# A nanobody against a MazG-like protein

The starting design is a 113-residue nanobody set against a largely helical site on an NTP pyrophosphohydrolase MazG-like domain-containing protein from Campylobacterales. Every verdict on binding comes from a predicted interface, so structures and outcomes alike are computed, not measured.

Target: MKNLNKLIELVAYKHKLDTKRANPKYYTDMKWILGAIISEVEEVKEEMKPNNKAHLEDELSDILWGWLTLVENLKNKGLVGSHKDIFSRGLKKYEERILPLKGTSEDHAIWKEVKAKQKEALEEERITRLKEDKDATNTLRVG

Starting design: DVQLVESGGGLVQPGGSLRLSCAASESIVRYHNMAWYRQGPGEQRELVAVIFAFDDTDYADSVKGRFTISRDNAKNMVYLLMSNLRPEDTAVYYCNRNEFGPWGQGTQVTVSS

Backbone model:
């Protein structure tokens, strides 16, 4: 957790540097960042060999960095919350799906049922946020 | 370290065409974003065209509709097909995976009557 928090701080710092570059498009363009993540996945495949721990760890860290970079850029565009908001969403999602599993053939059905409920909850959340945004806008624009 | 070597430049008349090539020393073209840049006399290096790892492309407005970037993953090659060339396209052209380098020697394109 301490190292991950430092990586989050570091990616925010790098984002500030990237916005100042002569051609910031590389570093802030969503297509470029997604392409970089694809590249790191392919490099992990190449490093999956016997006796290659350090290189494999290096490439796995590049996937993590790519993800952190993507989230930082999406956050700065207002499309998502923080890295920690996404961690919390993921934790809730996977705790709910995994904790009821028993290691039996029933697990597929359990997973699907929880997933369906979570999809419904996500849509309800989206609708609620739309109502809150409209209410806030109407309050501020009372004329 | 991956080496990128540009070739295919030359002297051409306005309206002419050229195809530039970028040879990679390793099998990286197929899964990296690749781009062509150019630098005219006394100018900053500018992005001209990009081909993303997922095969979408993008172009500077000044070359859109005239230039086409492509790649051949089997040969580890990236290409820039330049059509309807203009004097303002005169520059040294470079390929790279990012704007920081290291940069190769590039290939000179000169458009002159």
């Amino acid at each position: 957790m301490k190292n991950l928090n430092k990586l989050i701080e570091l990616v925010a710092y790098k984002h500030k540097l990237d916005t100042k570059r002569a051609n910031p498009k590389y570093y802030t363009d969503m297509k470029w960042i997604l392409g970089a993540i694809i590249s790191e996945v392919e490099e992990v495949k190449e490093e999956m060999k016997p006796n290659n721990k350090a290189h494999l760890e290096d490439e796995l860290s590049d996937i993590l960095w790519g993800w952190l970079t993507l989230v930082e850029n999406l956050k700065n565009k207002g499309l998502v919350g923080s890295h920690k908001d996404i961690f919390s969403r993921g934790l809730k999602k996977y705790e709910e799906r995994i904790l009821p599993l028993k290691g039996t053939s029933e697990d597929h059905a359990i997973w699907k049922e929880v997933k369906a409920k979570q999809k419904e909850a996500l849509e309800e959340e989206r609708i609620t946020r739309l109502k809150e945004d409209k209410d806030a806008t109407n309050t501020l624009r009372v004329g | 370290d991956v080496q990128l070597v540009e070739s295919g430049g030359g002297l051409v008349q306005p309206g002419g065409s050229l195809r530039l090539s970028c040879a990679a020393s390793e099998s990286i073209v197929r899964y990296h974003n690749m781009a062509w840049y150019r630098q005219g006399p006394g100018e900053q290096r500018e992005l001209v065209a990009v081909i993303f790892a997922f095969d979408d492309t993008d172009y500077a407005d000044s070359v859109k509709g005239r230039f086409t970037i492509s790649r051949d993953n089997a040969k580890n090659m990236v290409y820039l097909l330049m059509s309807n060339l203009r004097p303002e396209d005169t520059a040294v052209y470079y390929c790279n995976r990012n704007e920081f380098g290291p940069w190769g020697q590039g290939t000179q394109v000169t458009v002159s009557s």

Numbering is sequential along each chain, with no antibody scheme. The binder's Asn33, Val50 and Phe52 gather around target Trp32. CDR1 reaches target Ser39 and Glu42, CDR2 forms salt bridges with target Lys25 and Lys31, and CDR3 rests on target Arg21 and Tyr27. Each step mutates the incumbent, the best binder so far, and is judged against it.

## CDR1 and the helical face

Step 1. Does Tyr31Arg/Ala53Gly/Asp58Glu favour binding or disfavour it?

Prediction: It strongly disfavours it. In the incumbent, Tyr31 meets target Ser39 and Glu42, Ala53 lies against target Gly35 and Ile38, and Asp58 pairs with target Lys25. The variant has no reliable pose, so its contacts are unknown. Glycine may loosen CDR2, but no mutation can be singled out.

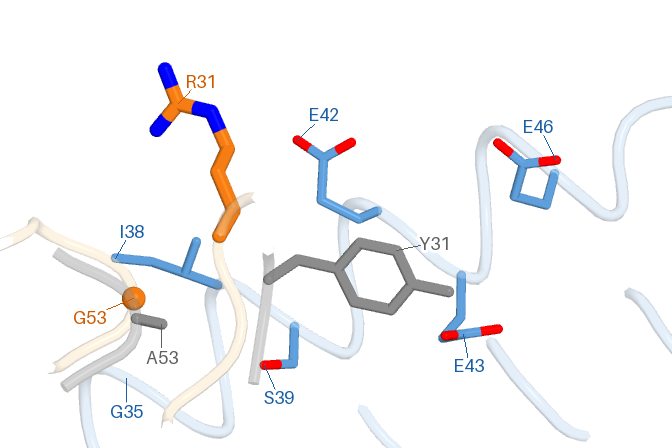
Tyr31Arg/Ala53Gly near target Gly35, Ile38, Ser39 and Glu42, with old side chains gray, new ones orange and target residues blue. Only one of the repeated predictions is pictured each time, with dashes for its possible hydrogen bonds; a bond that most other predictions lack is treated as absent in the text.

Step 2. Is this binder improved by Val29Pro/Asp56Glu/Phe100Met?

Prediction: It appears not; binding worsens sharply, and the placement becomes uncertain. Val29 has no stable contact to lose. Glutamate lengthens the acid paired with target Lys31, while methionine replaces the ring resting on target Arg21 and Tyr27.

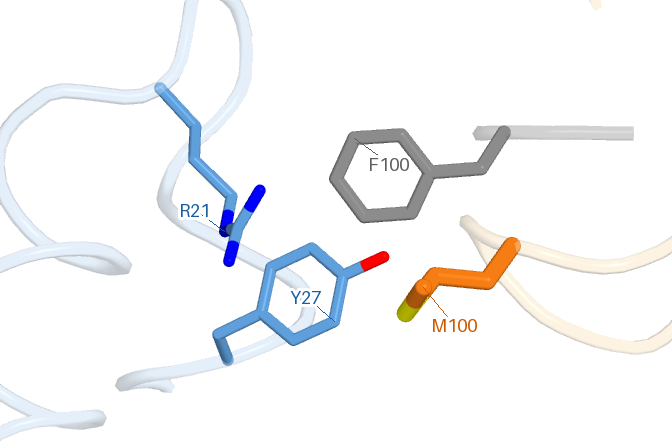
Phe100Met laid onto the earlier pose, beside target Arg21 and Tyr27.

Step 3. Does the Val29Pro/Phe52Tyr variant weaken or strengthen association with the target?

Prediction: It weakens it greatly. Proline restricts the CDR1 backbone, and tyrosine adds a hydroxyl to the ring against target Lys31 and Trp32. No convincing pose emerges, and the old contacts do not explain why.

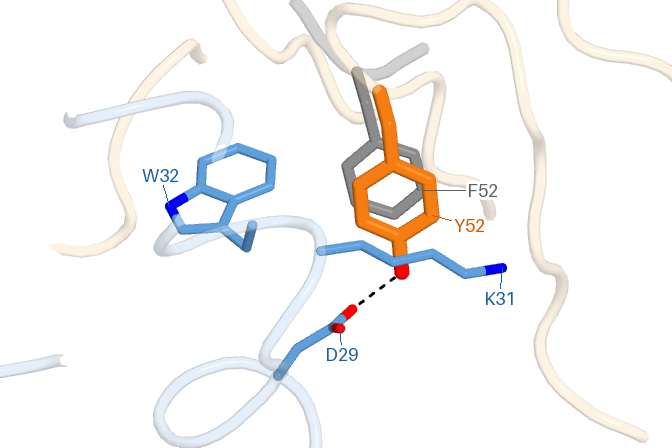
Phe52Tyr beside target Asp29, Lys31 and Trp32.

Step 4. Is the binder worse than the incumbent after Val29Pro/Tyr31Arg/Phe52Tyr?

Prediction: No, it binds better, and becomes the incumbent. Pro29 now nestles against target Ser39, Glu42 and Glu43. Arg31 keeps the backbone hydrogen bond to target Ser39, touches Ile38 and forms a salt bridge with Glu42, which tyrosine cannot do. Tyr52 adds a hydrogen bond to target Asp29. Meanwhile, His32 eases off target Ser39, and Phe54 leaves target Gly35.

Only Tyr31Arg separates this variant from step 3, so arginine makes the difference here, plausibly by complementing the acidic helix. Step 1 shows that it does not help enough in every combination.

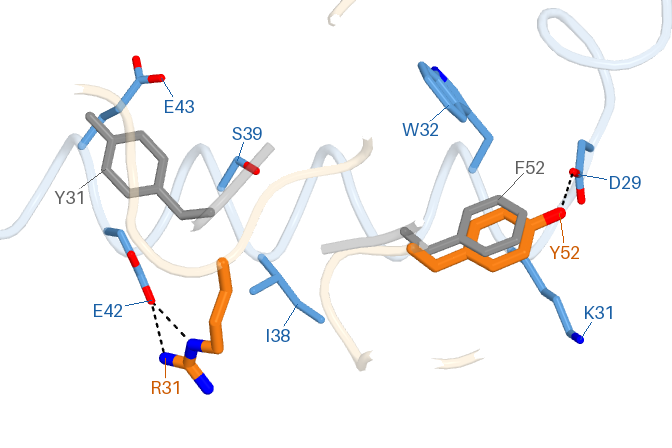
Tyr31Arg/Phe52Tyr with target Asp29, Lys31, Trp32, Ile38 and Glu42.

## Around target Lys31 and Trp32

Step 5. How does Tyr52Leu/Asp56Glu change binding?

Prediction: It erodes binding severely, leaving no dependable pose. Leucine can neither hydrogen-bond to target Asp29 nor offer a flat ring to target Lys31 and Trp32. That seems the likelier cost, since glutamate preserves the charge facing Lys31.

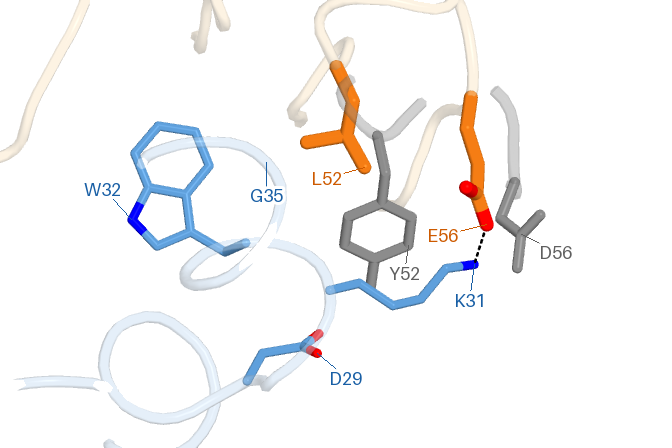
Tyr52Leu/Asp56Glu near target Asp29, Lys31 and Trp32.

Step 6. Does Met34Leu/Tyr52Met favour binding or disfavour it?

Prediction: It heavily disfavours it, and the binder's position is unresolved. Met34 only grazes target Trp32, whereas Tyr52 packs against it and bonds to target Asp29. As with leucine, a greasy chain at 52 may be a poor substitute for a polar ring.

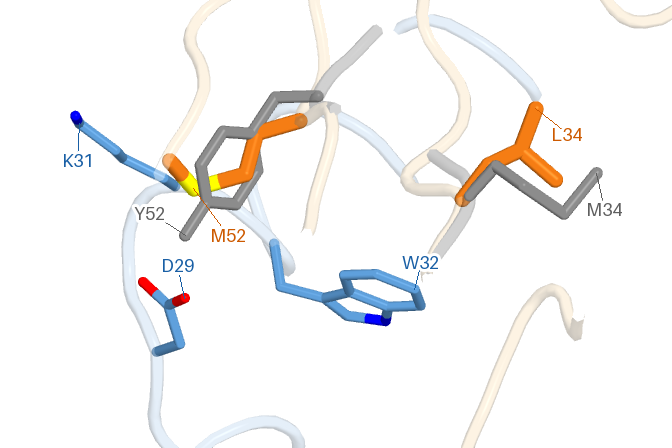
Met34Leu/Tyr52Met overlaid on the earlier pose, by target Asp29, Lys31 and Trp32.

Step 7. Is this binder improved by Arg30Lys/Tyr52Arg/Ala53Gly/Glu99Tyr?

Prediction: It appears not; binding is far worse, with no trustworthy pose. Arg30 bonds to target Glu42 through the backbone, which lysine could preserve. However, arginine at 52 would bring positive charge near target Lys31, glycine removes the methyl against target Gly35 and Ile38, and tyrosine adds bulk by target Tyr27.

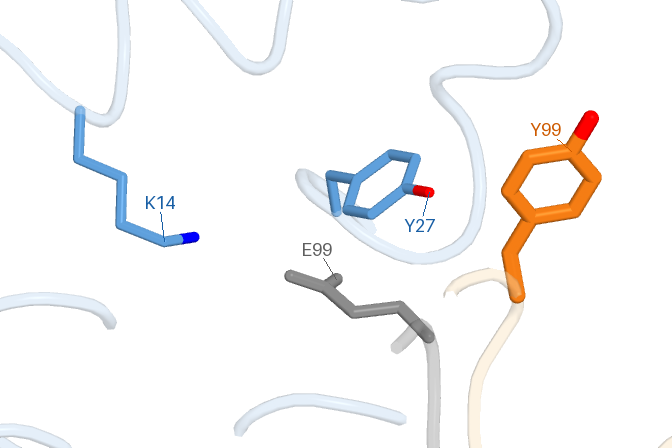
Glu99Tyr laid onto the earlier pose, near target Lys14 and Tyr27.

Step 8. Does Ala35Asp/Asp56Ser/Arg97Lys/Phe100Gly weaken or strengthen the association?

Prediction: It weakens it drastically, and no clear pose remains. Arg97 merely brushes target Trp32, but the other changes look costly. Aspartate puts charge where Ala35 meets target Tyr26 and Trp32, serine cannot form the salt bridge to target Lys31, and glycine removes the ring against target Arg21 and Tyr27.

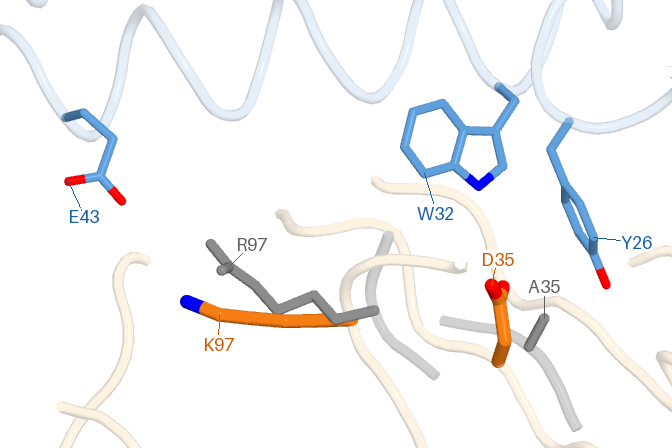
Ala35Asp/Arg97Lys with target Tyr26, Trp32 and Glu43.

Step 9. Is the binder worse than the incumbent after Pro29Arg/Arg31Tyr/Tyr52Phe/Asn98Asp?

Prediction: Yes, it binds much worse and cannot be placed with confidence. The variant gives up the proline against the helix, the charge paired with target Glu42 and the hydroxyl bonded to target Asp29. Undoing these gains probably matters, though the new acid at 98, a position skimming target Trp32, may contribute.

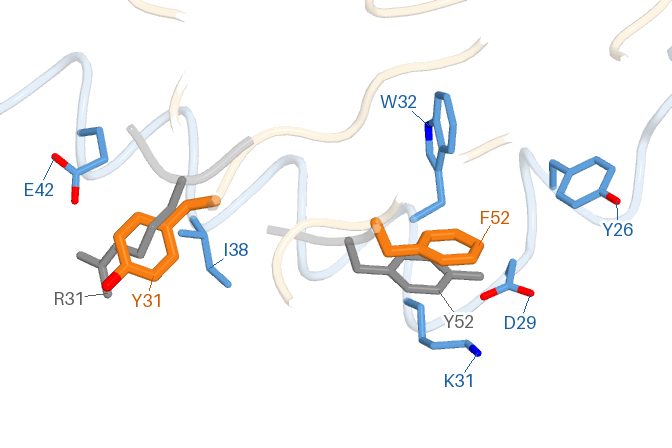
Arg31Tyr/Tyr52Phe near target Asp29, Lys31, Trp32 and Glu42.

Step 10. What does His32Trp/Tyr52Lys/Phe54Gln/Arg97Asp do to binding?

Prediction: It erodes binding badly, and the pose is in doubt. His32 and Arg97 make only glancing contacts. The likelier loss is the pair of CDR2 rings, which cover target Lys31, Trp32 and Ile38 and give way to flexible polar chains.

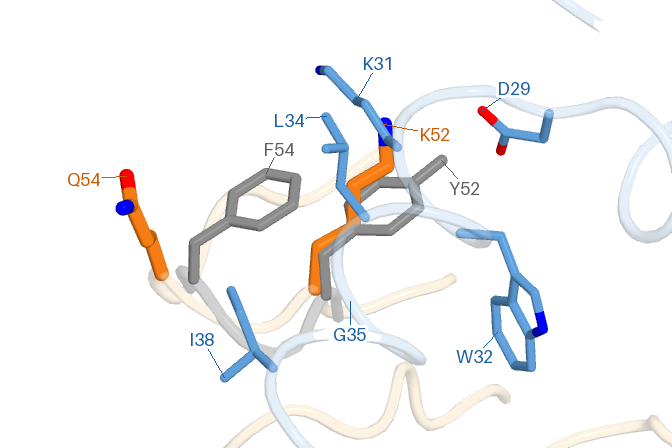
Tyr52Lys/Phe54Gln overlaid on the earlier pose, with target Asp29, Lys31, Trp32 and Ile38.

Step 11. Does Pro29Arg/His32Arg/Phe54Asp/Asn98Asp favour binding or disfavour it?

Prediction: It strongly disfavours it, with no settled pose. Two arginines enter CDR1 near target Ser39, one replacing the well-packed proline, and an acid enters CDR3. Aspartate at 54 also seems ill suited to covering target Ile38 and the hydrocarbon stem of Lys31, as phenylalanine does.

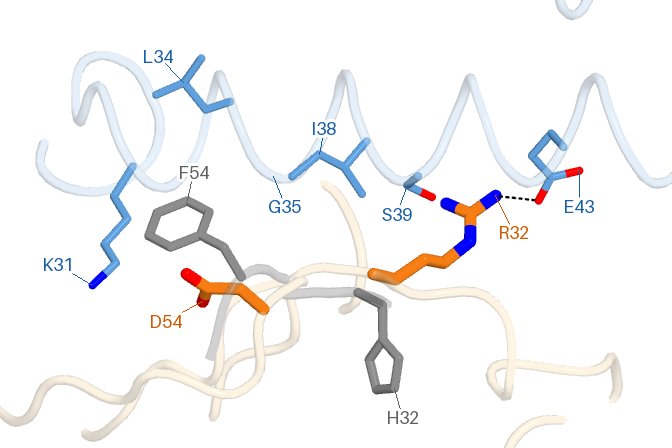
His32Arg/Phe54Asp by target Lys31, Ile38 and Ser39.

Step 12. Is this binder improved by Arg30Glu/Val50Phe/Phe54Leu?

Prediction: It appears not; binding worsens. Glu30 keeps the backbone bond to target Glu42 but brings like charges together. Phe50 extends beyond target Trp32 to Lys25 and Tyr26, while Leu54 holds target Ile38 and loses Lys31. Wider contact at 50 does not rescue the combination.

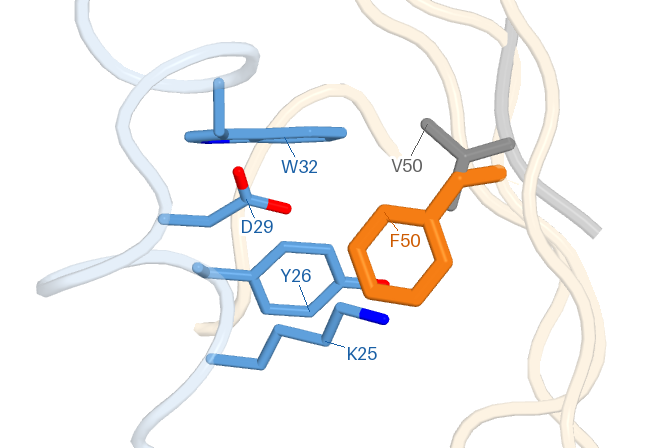
Val50Phe among target Lys25, Tyr26 and Trp32.

Step 13. Does His32Tyr/Tyr52Phe weaken or strengthen the association?

Prediction: It weakens it. Like histidine, Tyr32 hardly reaches target Ser39. Phe52 keeps its packing on target Asp29, Lys31 and Trp32 but loses the hydrogen bond to Asp29. This points to the missing hydroxyl, although the mutations are not tested separately.

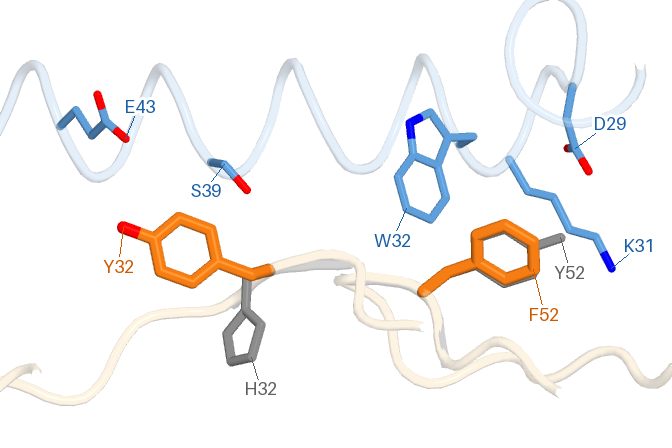
His32Tyr/Tyr52Phe with target Asp29, Lys31, Trp32 and Ser39.

Step 14. Is the binder worse than the incumbent after Phe54Trp/Asp56Glu?

Prediction: No, it binds better, and both mutations carry forward. The larger ring of Trp54 covers target Leu34 as well as Lys31 and Ile38. Glu56 keeps the salt bridge to target Lys31 and now packs against it too. Either may help, and Glu56 is evidently tolerable despite steps 2 and 5. Elsewhere, Phe100 gains contact with target Lys14, and Arg31 loses its backbone bond to target Ser39.

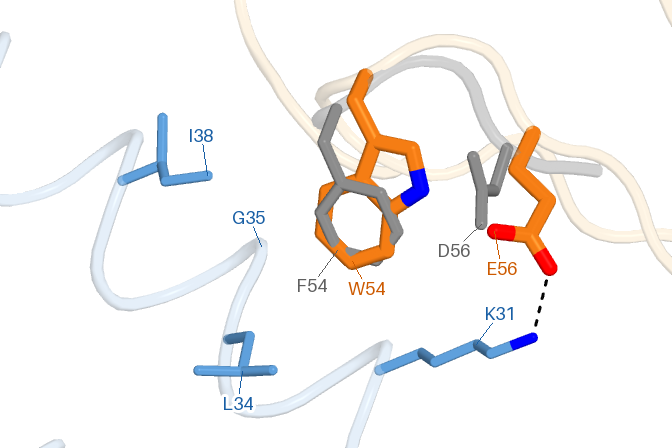
Phe54Trp/Asp56Glu against target Lys31, Leu34 and Ile38.

Step 15. How does Pro29Arg/Tyr52Phe/Thr57Leu change binding?

Prediction: It erodes binding. Arg29 loses the proline's hold on target Ser39, Glu42 and Glu43, and Phe52 lets go of target Asp29. Position 57 makes no lasting contact with either side chain. Arg30 gains packing and a salt bridge with target Glu43, apparently too little to compensate.

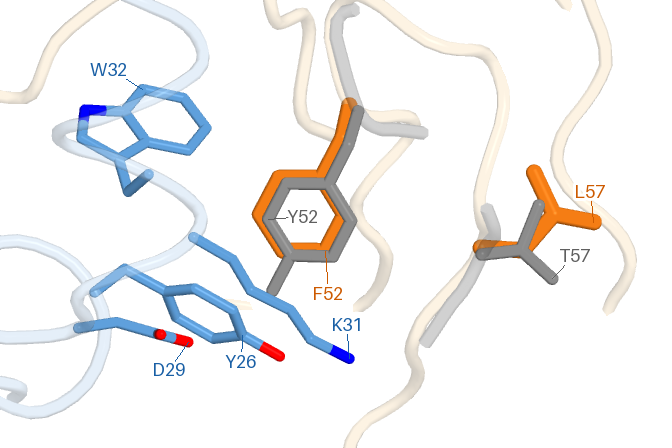
Tyr52Phe/Thr57Leu near target Tyr26, Asp29, Lys31 and Trp32.

Step 16. Does Arg31Ile/Ala35Ile favour binding or disfavour it?

Prediction: It greatly disfavours it, and no credible pose is found. In the incumbent, Arg31 rests on target Ile38 and Ala35 on target Trp32. Isoleucine removes a positive charge near the acidic helix at 31 and may crowd the tryptophan at 35.

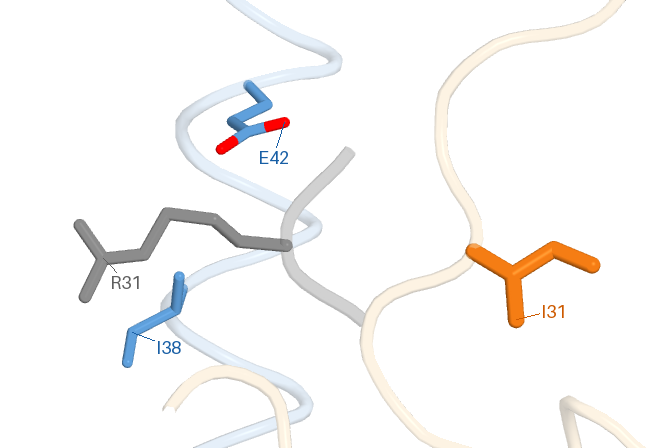
Arg31Ile laid onto the earlier pose, beside target Ile38 and Glu42.

## CDR3 and its neighbours

Step 17. Is this binder improved by Asn98Arg/Glu99Met?

Prediction: It appears not; binding is about the same, and the incumbent stays. Arg98, like asparagine, only skims target Trp32. Met99 trades contact with target Tyr27 and a hydrogen bond to Trp32 for packing on Tyr26 and Trp32. Phe100 loses target Lys14 and Arg21, so gains and losses may cancel.

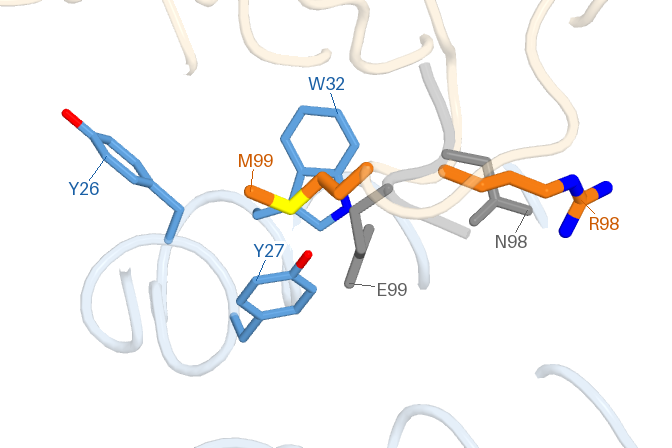
Asn98Arg/Glu99Met near target Tyr26, Tyr27 and Trp32.

Step 18. Does Asn98Arg/Glu99Met/Phe100Met/Gly101Asp weaken or strengthen the association?

Prediction: It strengthens it, and all four mutations are kept. Arg98 now forms salt bridges with target Glu40 and Glu43, while Met99 fits against target Tyr26, Tyr27 and Trp32. Met100 retains only target Lys14, and Asp101, like glycine, makes no persistent contact. Tyr52 stops packing on target Asp29 but keeps its hydrogen bond.

The difference from step 17 is Phe100Met/Gly101Asp. This pair may let the loop position Arg98 and Met99 more favourably.

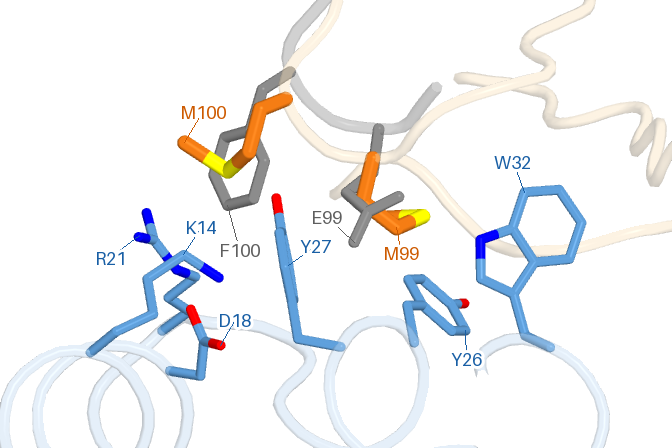
Glu99Met/Phe100Met with target Lys14, Arg21, Tyr26, Tyr27 and Trp32.

## What this target wants

The step 18 design, which also carries the mutations of steps 4 and 14, is the best overall. It is predicted to bind far better than the start, with moderate confidence in its interface.

Final design: DVQLVESGGGLVQPGGSLRLSCAASESIPRRHNMAWYRQGPGEQRELVAVIYAWDETDYADSVKGRFTISRDNAKNMVYLLMSNLRPEDTAVYYCNRRMMDPWGQGTQVTVSS

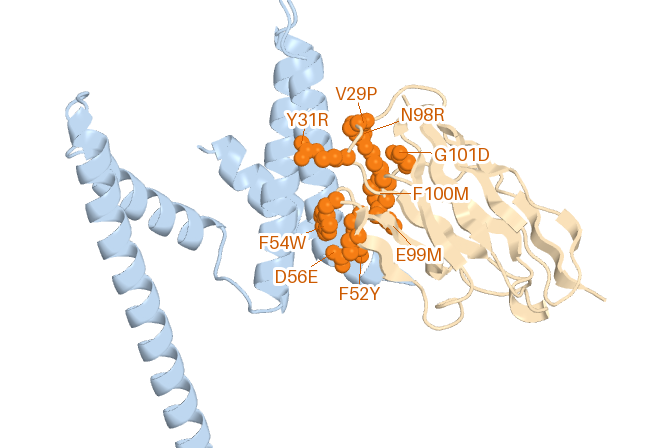
The final complex, with the target pale blue, the binder pale orange and side chains that differ from the start as orange spheres.

The predictions favour close packing around target Trp32, supplied by the binder's Asn33, Ala35, Val50, Tyr52 and Met99, with framework Tyr37 and Leu47 against target Tyr26. In CDR2 they favour tyrosine at 52 to bond with target Asp29, alanine at 53 against the helix, a large aromatic at 54 and an acid at 56 for target Lys31. Along the target's acidic stretch they favour proline at 29 and arginines at 31 and 98, with Arg98 pairing up only alongside Met100 and Asp101.

They argue against replacing Pro29 or Tyr52, shrinking the ring at 54, or adding bulk or charge at 35. These lessons all come from combined mutations, and a residue's predicted value often depends on what changes with it.